Side-chain requirements for a minibinder against the major tail protein

The binding site on the major tail protein poses a mixed chemical problem. Its β-strands present backbone groups that need hydrogen-bond partners, while charged side chains that favor water lie beside nonpolar ones that favor burial. A binder must accommodate all of these on one surface. All structures and binding effects described here are predicted by computation rather than measured.

The target sequence is: MAKTGLSGIKYAELVDEKASAIVDMPGAIEAKLDVSSEITPLWADDGIYAVKSTGVSETKLELNVADLTTEMKRTLLGVKVVDGIEEYHKDMEPPYVCITWRQKHHEKGYVYYALLKGKFGIPSVEGKTKEDKVDYQTDTIEGQFLPRKSDGLVFLIGYDQNDGFTLEKFYERAYGMLPDGTITEEVSADLGK

The starting design, a 63-residue minibinder, is: SAEEELLAHAREHARRFVEFAGLDLSSPDVDVEIEFEFKGENVVIKHTIVARPSPEQLREDLQ

Predicted starting complex, target first:
Amino acid sequence: MAKTGLSGIKYAELVDEKASAIVDMPGAIEAKLDVSSEITPLWADDGIYAVKSTGVSETKLELNVADLTTEMKRTLLGVKVVDGIEEYHKDMEPPYVCITWRQKHHEKGYVYYALLKGKFGIPSVEGKTKEDKVDYQTDTIEGQFLPRKSDGLVFLIGYDQNDGFTLEKFYERAYGMLPDGTITEEVSADLGK
Amino acid sequence: SAEEELLAHAREHARRFVEFAGLDLSSPDVDVEIEFEFKGENVVIKHTIVARPSPEQLREDLQ
């Protein structure tokens, strides 16, 4: 089948719920998104009269990547890098980040996803070998996402065939800025370099 | 029963989420699992969505 699933992964560190630099994430093997919500019944004499949704209560993302680069560690995990050396300080704290990606829609175009504000934890290493050797080693990170204080949003879903959708609006809504050159061809390249 | 009726509502809520997200449940590139758990009188709905690049995309990215 010519359909592609997970692609176009981007992320950014947030300050006051806004990004200042958006980075591409290459080498993703798998994304596992857990979304929890809750419904509450409204009871009547002869059964449930209605239900009330309490919205999204938990959003978790687990990413499996071929190699967790130094840039990913700096931006997603708060690793300080000095002269190419990764410093893991006892007081280190992962920054808030926003992450976006897309998936091909089953009919036409792409559906874009944004997890707006969350933190990733320290990575775990998964070893896969014929004899427990490093040939199949990959990295997995897990993040928890929460509502933005500014507007209460947890995530966005944008189908690019919906009336009024533009990828620029989607990225501005998610990051507060446009990615470097990835959504506008000629003009963005000068600004994002 | 009341539990069966509540679960029917929970299943419809869960179905609408999948439809809204535009997920192709027949695609080999996406797995969706939906779990329901009673929490007192409420039902918690958990969608677990696993997404992968297509085989050709993954092969190119790893070479």
């Amino acid at each position: 089948m010519a359909k592609t699933g997970l692609s176009g992964i981007k992320y950014a560190e947030l300050v006051d719920e806004k990004a200042s630099a958006i980075v591409d994430m290459p080498g993703a093997i798998e994304a596992k998104l857990d979304v929890s919500s809750e419904i509450t019944p409204l009871w009547a004499d002869d059964g449930i009269y209605a239900v009330k949704s309490t919205g999204v209560s938990e959003t978790k993302l687990e990413l499996n990547v071929a190699d967790l680069t130094t840039e990913m560690k700096r931006t997603l995990l708060g690793v300080k890098v000095v002269d190419g050396i990764e410093e893991y300080h006892k007081d280190m704290e992962p920054p808030y980040v926003c992450i976006t990606w897309r998936q091909k829609h089953h009919e036409k175009g792409y559906v874009y996803y944004a997890l707006l504000k969350g933190k990733f934890g320290i990575p775990s290493v998964e070893g896969k070998t014929k004899e427990d050797k490093v040939d199949y080693q990959t990295d997995t990170i897990e993040g928890q996402f929460l509502p933005r204080k500014s507007d209460g949003l947890v995530f966005l879903i944008g189908y690019d065939q919906n009336d009024g959708f533009t990828l620029e609006k989607f990225y501005e809504r998610a990051y507060g800025m446009l990615p470097d050159g990835t959504i506008t061809e000629e003009v963005s390249a000068d600004l994002g370099k | 029963s009341a539990e069966e009726e509540l679960l029917a509502h929970a299943r419809e809520h869960a179905r609408r989420f999948v439809e809204f997200a535009g997920l192709d449940l027949s695609s080999p590139d996406v797995d969706v699992e939906i779990e329901f758990e009673f929490k007192g009188e409420n039902v918690v709905i958990k969608h677990t969505i696993v997404a992968r690049p297509s085989p050709e995309q993954l092969r190119e990215d790893l070479q």

In the starting model, the binder's second strand pairs with the target backbone from Ala31 to Ile39. Its first helix lies across nonpolar target side chains, including Val35, Ile39, Pro41, Ile48 and Phe155. Each trial alters the working design, meaning the best design so far, and is compared with it.

1. With tyrosine in place of Leu6 and asparagine in place of His13, predicted binding is far weaker than for the starting design. Both original residues lie in the binder's first helix and touch target Ile39, with Leu6 also meeting Pro41 and Ile48. The variant cannot be placed reliably on the target. More polar side chains may suit this patch poorly, but the two effects cannot be separated.

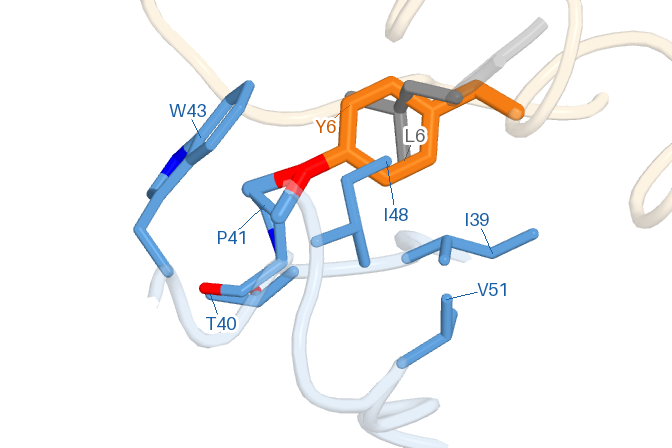
Tyrosine (orange) in place of binder Leu6 (gray), with target residues in blue, including Ile39, Pro41 and Ile48. In every panel, a dashed line is a polar contact in that particular model; the text goes by what most predictions agree on, which may be fewer bonds.

2. Isoleucine in place of Leu6 and tyrosine in place of Phe17 bring predicted binding down. Phe17, also in the first helix, ordinarily rests against target Val35 and Phe155. The model gives no dependable arrangement for the variant, so a buried hydroxyl and an ill-fitting β-branched side chain remain only possible explanations.

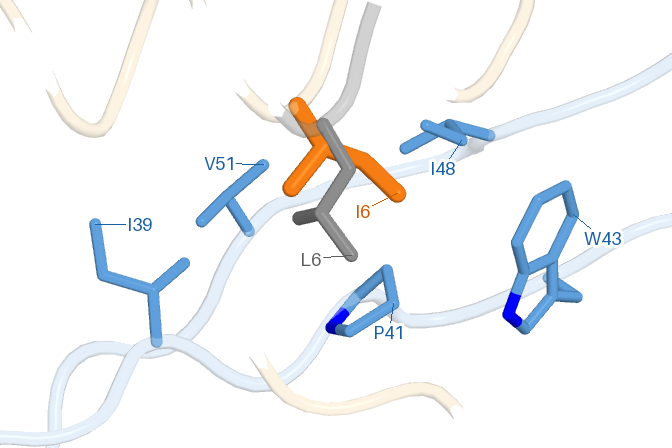
Isoleucine in place of binder Leu6, shown with target Ile39, Pro41, Trp43 and Ile48.

3. Asparagine in place of Lys46 seems to do nothing to predicted binding. This second-strand position gives up packing and a salt bridge with target Asp34 for a hydrogen bond to Ser36. The polar interactions may be of similar worth, and the working design keeps lysine.

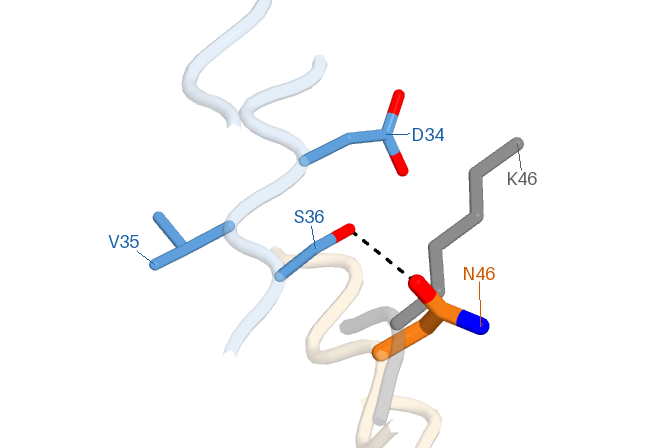
Asparagine in place of binder Lys46, shown with target Asp34, Val35 and Ser36.

4. With glutamate in place of Leu6, the modelled complex seems far more loosely bound. No trustworthy geometry emerges, but this lone replacement shows that the position matters. A carboxylate is costly to remove from water, and target Ile39, Pro41 and Ile48, which the leucine contacts, probably offer it no compensation.

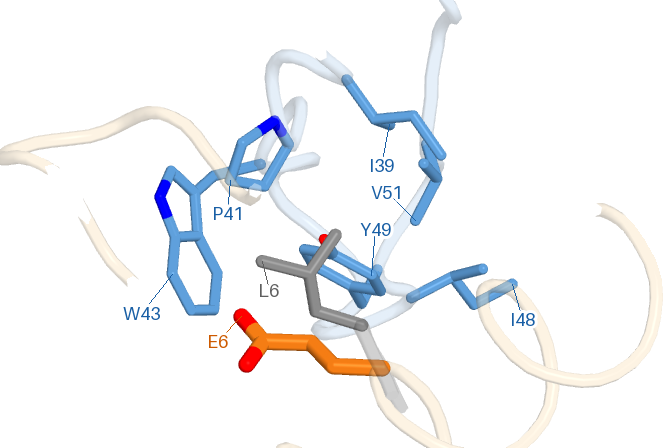
Glutamate in place of binder Leu6, shown with target Ile39, Pro41, Ile48 and Tyr49.

5. Carrying methionine in place of Ala21, the binder is predicted to bind better than the working design. This first-helix residue keeps its backbone hydrogen bond to target Tyr113 and now also packs against Tyr113 and Ile157. The long, flexible side chain plausibly covers nonpolar surface beyond the reach of alanine. Met21 is carried forward.

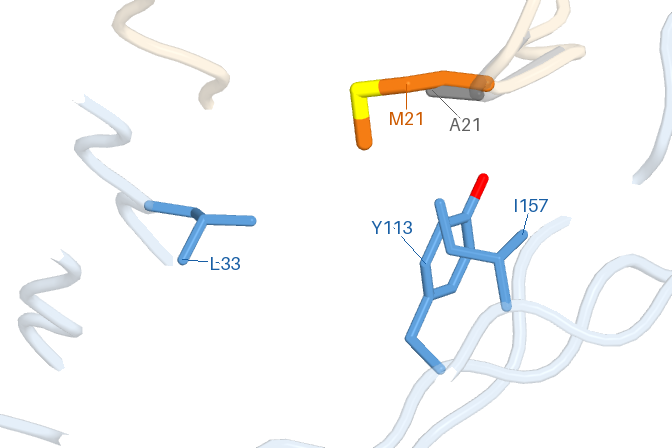
Methionine in place of binder Ala21, shown with target Leu33, Tyr113 and Ile157.

6. With valine in place of Leu6 and methionine in place of Arg52, computed binding is weaker than for the working design. Valine retains target Pro41 and Ile48 but trades Ile39 for Trp43. On the second strand, methionine forfeits the salt bridge to target Glu30, although its backbone gains hydrogen bonds to target Lys3 and Gly5. Binder Phe20 and Met21 also lose their packing against target Ile157 and Tyr113, respectively. The losses may outweigh the gains, but neither replacement can be blamed alone.

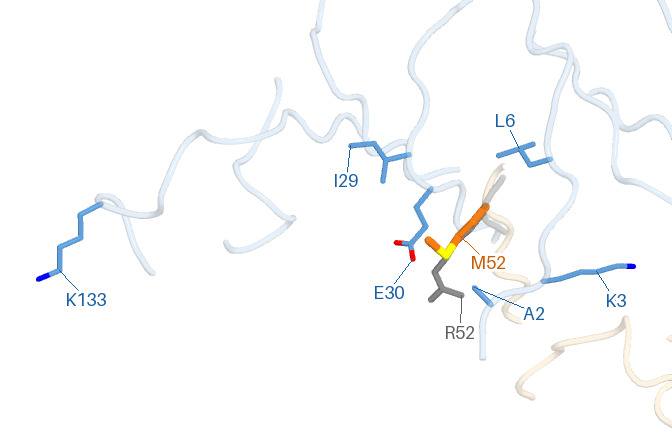
Methionine in place of binder Arg52, shown with target Ala2, Lys3, Leu6 and Glu30.

7. Leucine in place of Ile45, together with proline in place of Asp61, seems to hurt predicted binding severely. Ile45 pairs with the backbone of target Ser37, whereas Asp61, in the second helix, only grazes target Pro26 and Gly27. Proline lacks an amide hydrogen and may disturb that helix, but without a reliable model of the complex the cause stays open.

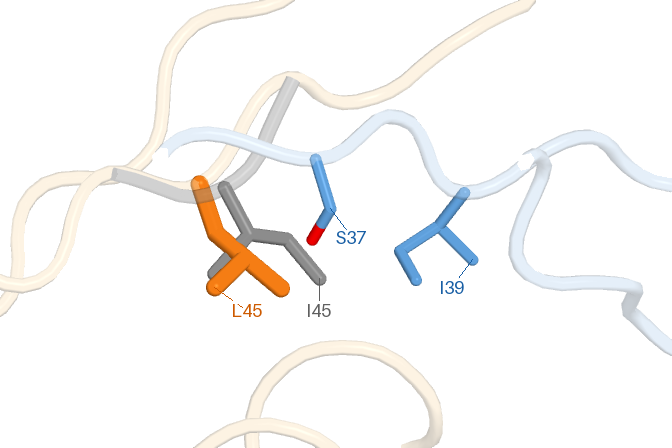
Leucine in place of binder Ile45, shown with target Ser37 and Ile39.

8. With tyrosine in place of Asp29, the modelled complex seems far more tightly bound. The aspartate, in a binder loop, scarcely reaches target Thr4 and Gly5, whereas tyrosine lies against Gly5. Elsewhere, binder Asp61 gains packing against target Pro26. Glycine leaves its backbone accessible, and an aromatic ring probably covers it better than a small charged group. Tyr29 joins the working design.

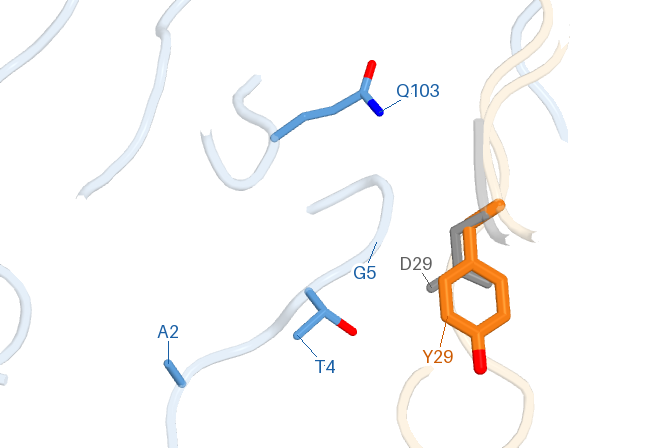
Tyrosine in place of binder Asp29, shown with target Ala2, Thr4, Gly5 and Gln103.

9. Tryptophan in place of Pro53 and histidine in place of Asp61 send predicted binding sharply down. The loop proline sits against target Leu6 and Ile29; tryptophan leaves Leu6, although it packs and hydrogen-bonds with Ala28 and Ile29. Histidine loses the aspartate's contact with target Pro26 and its hydrogen bond to the Gly27 backbone, and binder Tyr29 parts from target Gly5. The added bulk may unsettle this region, though the share of each replacement is unknown.

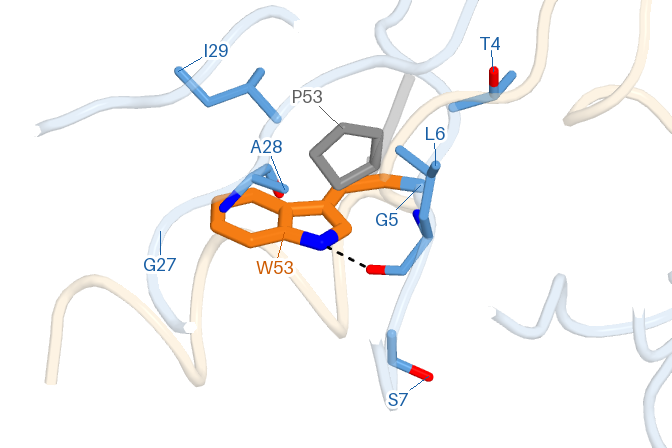
Tryptophan in place of binder Pro53, shown with target Leu6, Gly27, Ala28 and Ile29.

10. Carrying leucine in place of Phe20 and methionine in place of Ala51, the binder is expected to bind better. In the first helix, leucine settles against target Ile157, which phenylalanine only brushes in the working design. Methionine preserves the strand pairing with target Ala31 and extends to Trp101 and Gln103. Binder Gly22 also gains a backbone hydrogen bond to target His106, and binder Val30 meets Gln103. Closer packing at either site could account for the gain, and both replacements are kept.

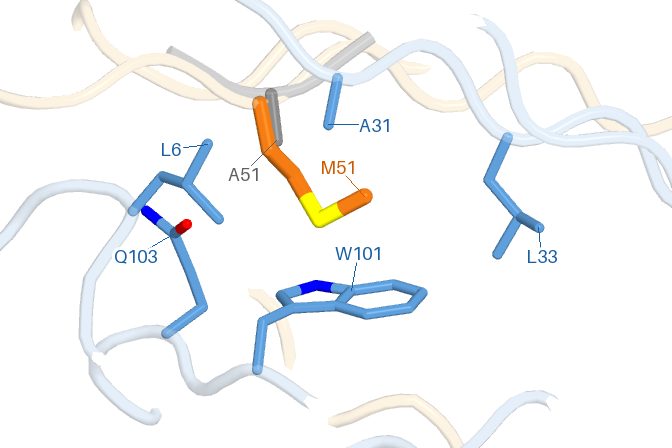
Methionine in place of binder Ala51, shown with target Ala31, Leu33, Trp101 and Gln103.

11. With glutamate in place of Gln57, predicted binding is about the same as for the working design. This second-helix residue shifts its packing from target Lys3 and Gly5 to Thr4 and Ser7, while still hydrogen-bonding to that loop's backbone. Binder Asp24 gains a salt bridge to target Lys3, but the contacts of binder Gly22, Tyr29 and Val30 described above lapse. The changes appear to cancel, and Gln57 stays.

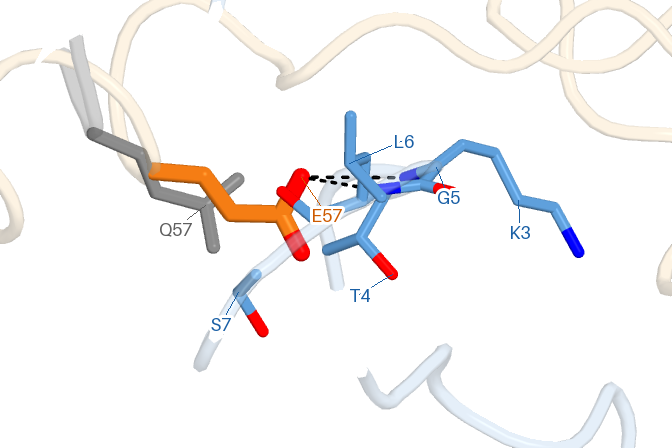
Glutamate in place of binder Gln57, shown with target Lys3 through Ser7.

12. Methionine in place of Ile45 leaves computed binding flat. Backbone pairing with target Ser37 persists, and the side chain adds contacts with Ser37, Glu38 and Ile39. These bring no evident benefit, perhaps because ordering a flexible side chain offsets them. Isoleucine is retained.

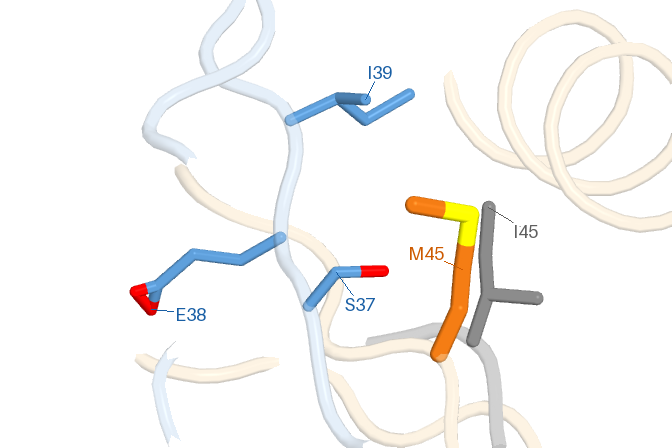
Methionine in place of binder Ile45, shown with target Ser37, Glu38 and Ile39.

13. Glutamine in place of His13 seems to make no difference to predicted binding. Packing against target Ile39 gives way to a hydrogen bond with target Ser53. This helix position apparently borders both nonpolar and polar surface and can use either. The working design keeps histidine.

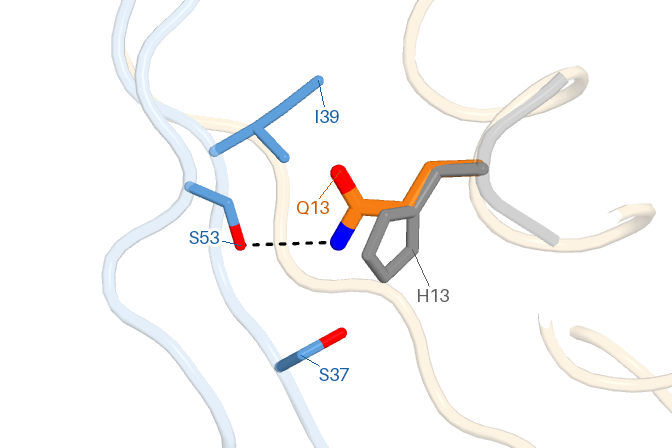
Glutamine in place of binder His13, shown with target Ser37, Ile39 and Ser53.

14. With methionine in place of Val30 and asparagine in place of Lys46, the modelled complex seems just as tightly bound. Methionine, in the first strand, touches target Gln103 as valine does. Lys46 now only skims target Val35 and Ser36, and asparagine again hydrogen-bonds to Ser36. Binder Tyr29 moves from target Gly5 to Lys3, among other shifts that suggest an even exchange. Neither replacement is adopted.

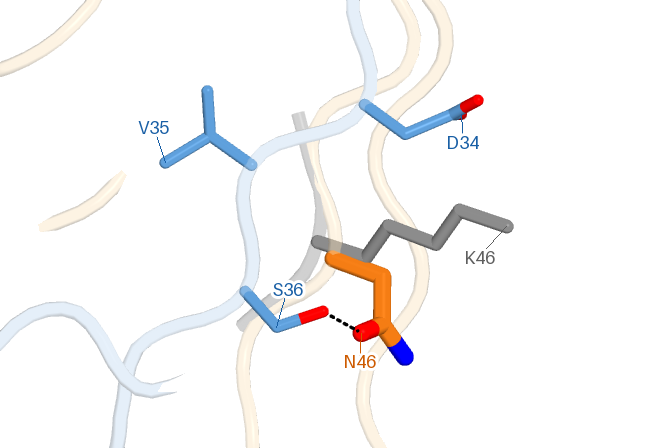
Asparagine in place of binder Lys46, with target Asp34, Val35 and Ser36 drawn.

15. Tyrosine in place of Asp24, together with phenylalanine in place of Met51, seems to hurt predicted binding greatly. Loop position 24 leaves target His106 for Val111, Ile157 and Tyr159, while phenylalanine adds target Leu6, Ala31, Leu33 and Tyr113 to methionine's packing partners. Binder Leu20, Gly22 and Asp61, however, lose their contacts with target Ile157, His106 and Pro26, respectively. The rings may displace their neighbors, but the contacts alone do not explain so large a decline.

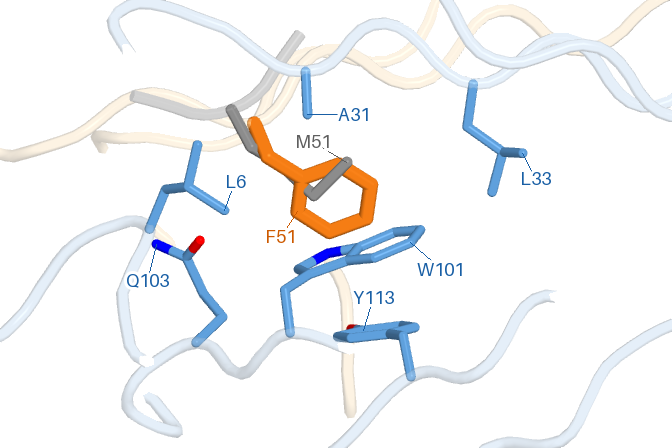
Phenylalanine in place of binder Met51, shown with target Leu6, Leu33, Trp101 and Tyr113.

The best design overall is that of trial 10, which carries Leu20, Met21, Tyr29 and Met51 and is predicted to bind far better than the start, with a confidently modelled interface.

Its sequence is: SAEEELLAHAREHARRFVELMGLDLSSPYVDVEIEFEFKGENVVIKHTIVMRPSPEQLREDLQ

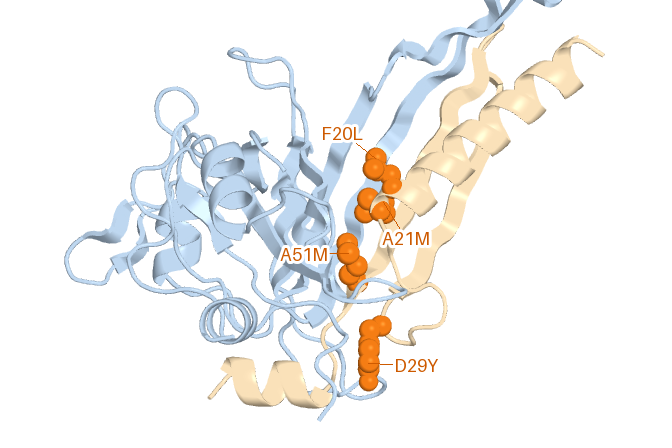
The whole final complex, with the target pale blue, the binder pale orange and the side chains that differ from the start as orange spheres.

The predictions favor a binder whose second strand pairs, through the backbone of positions 43, 45, 47, 49 and 51, with the target strand from Ile39 to Ala31. Beside it, the first helix is best served by nonpolar side chains: Leu6 against target Pro41 and Ile48, Phe17 against Val35 and Phe155, and Met21 against Tyr113. Binder Leu20 and Met51, favored as a pair, extend the packing to target Ile157 and Trp101. Tyrosine at binder position 29, against target Gly5, gives the largest predicted gain from a single replacement. Positions 13, 46 and 57 tolerate the polar alternatives tried, and position 45 accepts methionine.

The clearest feature to avoid is a negative charge at binder position 6, where every variant lacking leucine fares worse. The predictions also favor keeping binder Arg52 beside target Glu30, Pro53 against target Leu6 and Ile29, and Asp61 at target Pro26 and Gly27, and they disfavor aromatic rings at positions 24 and 51 together, although all of this rests on paired replacements. Added bulk appears useful only where it reaches uncovered target surface while leaving the surrounding interface intact.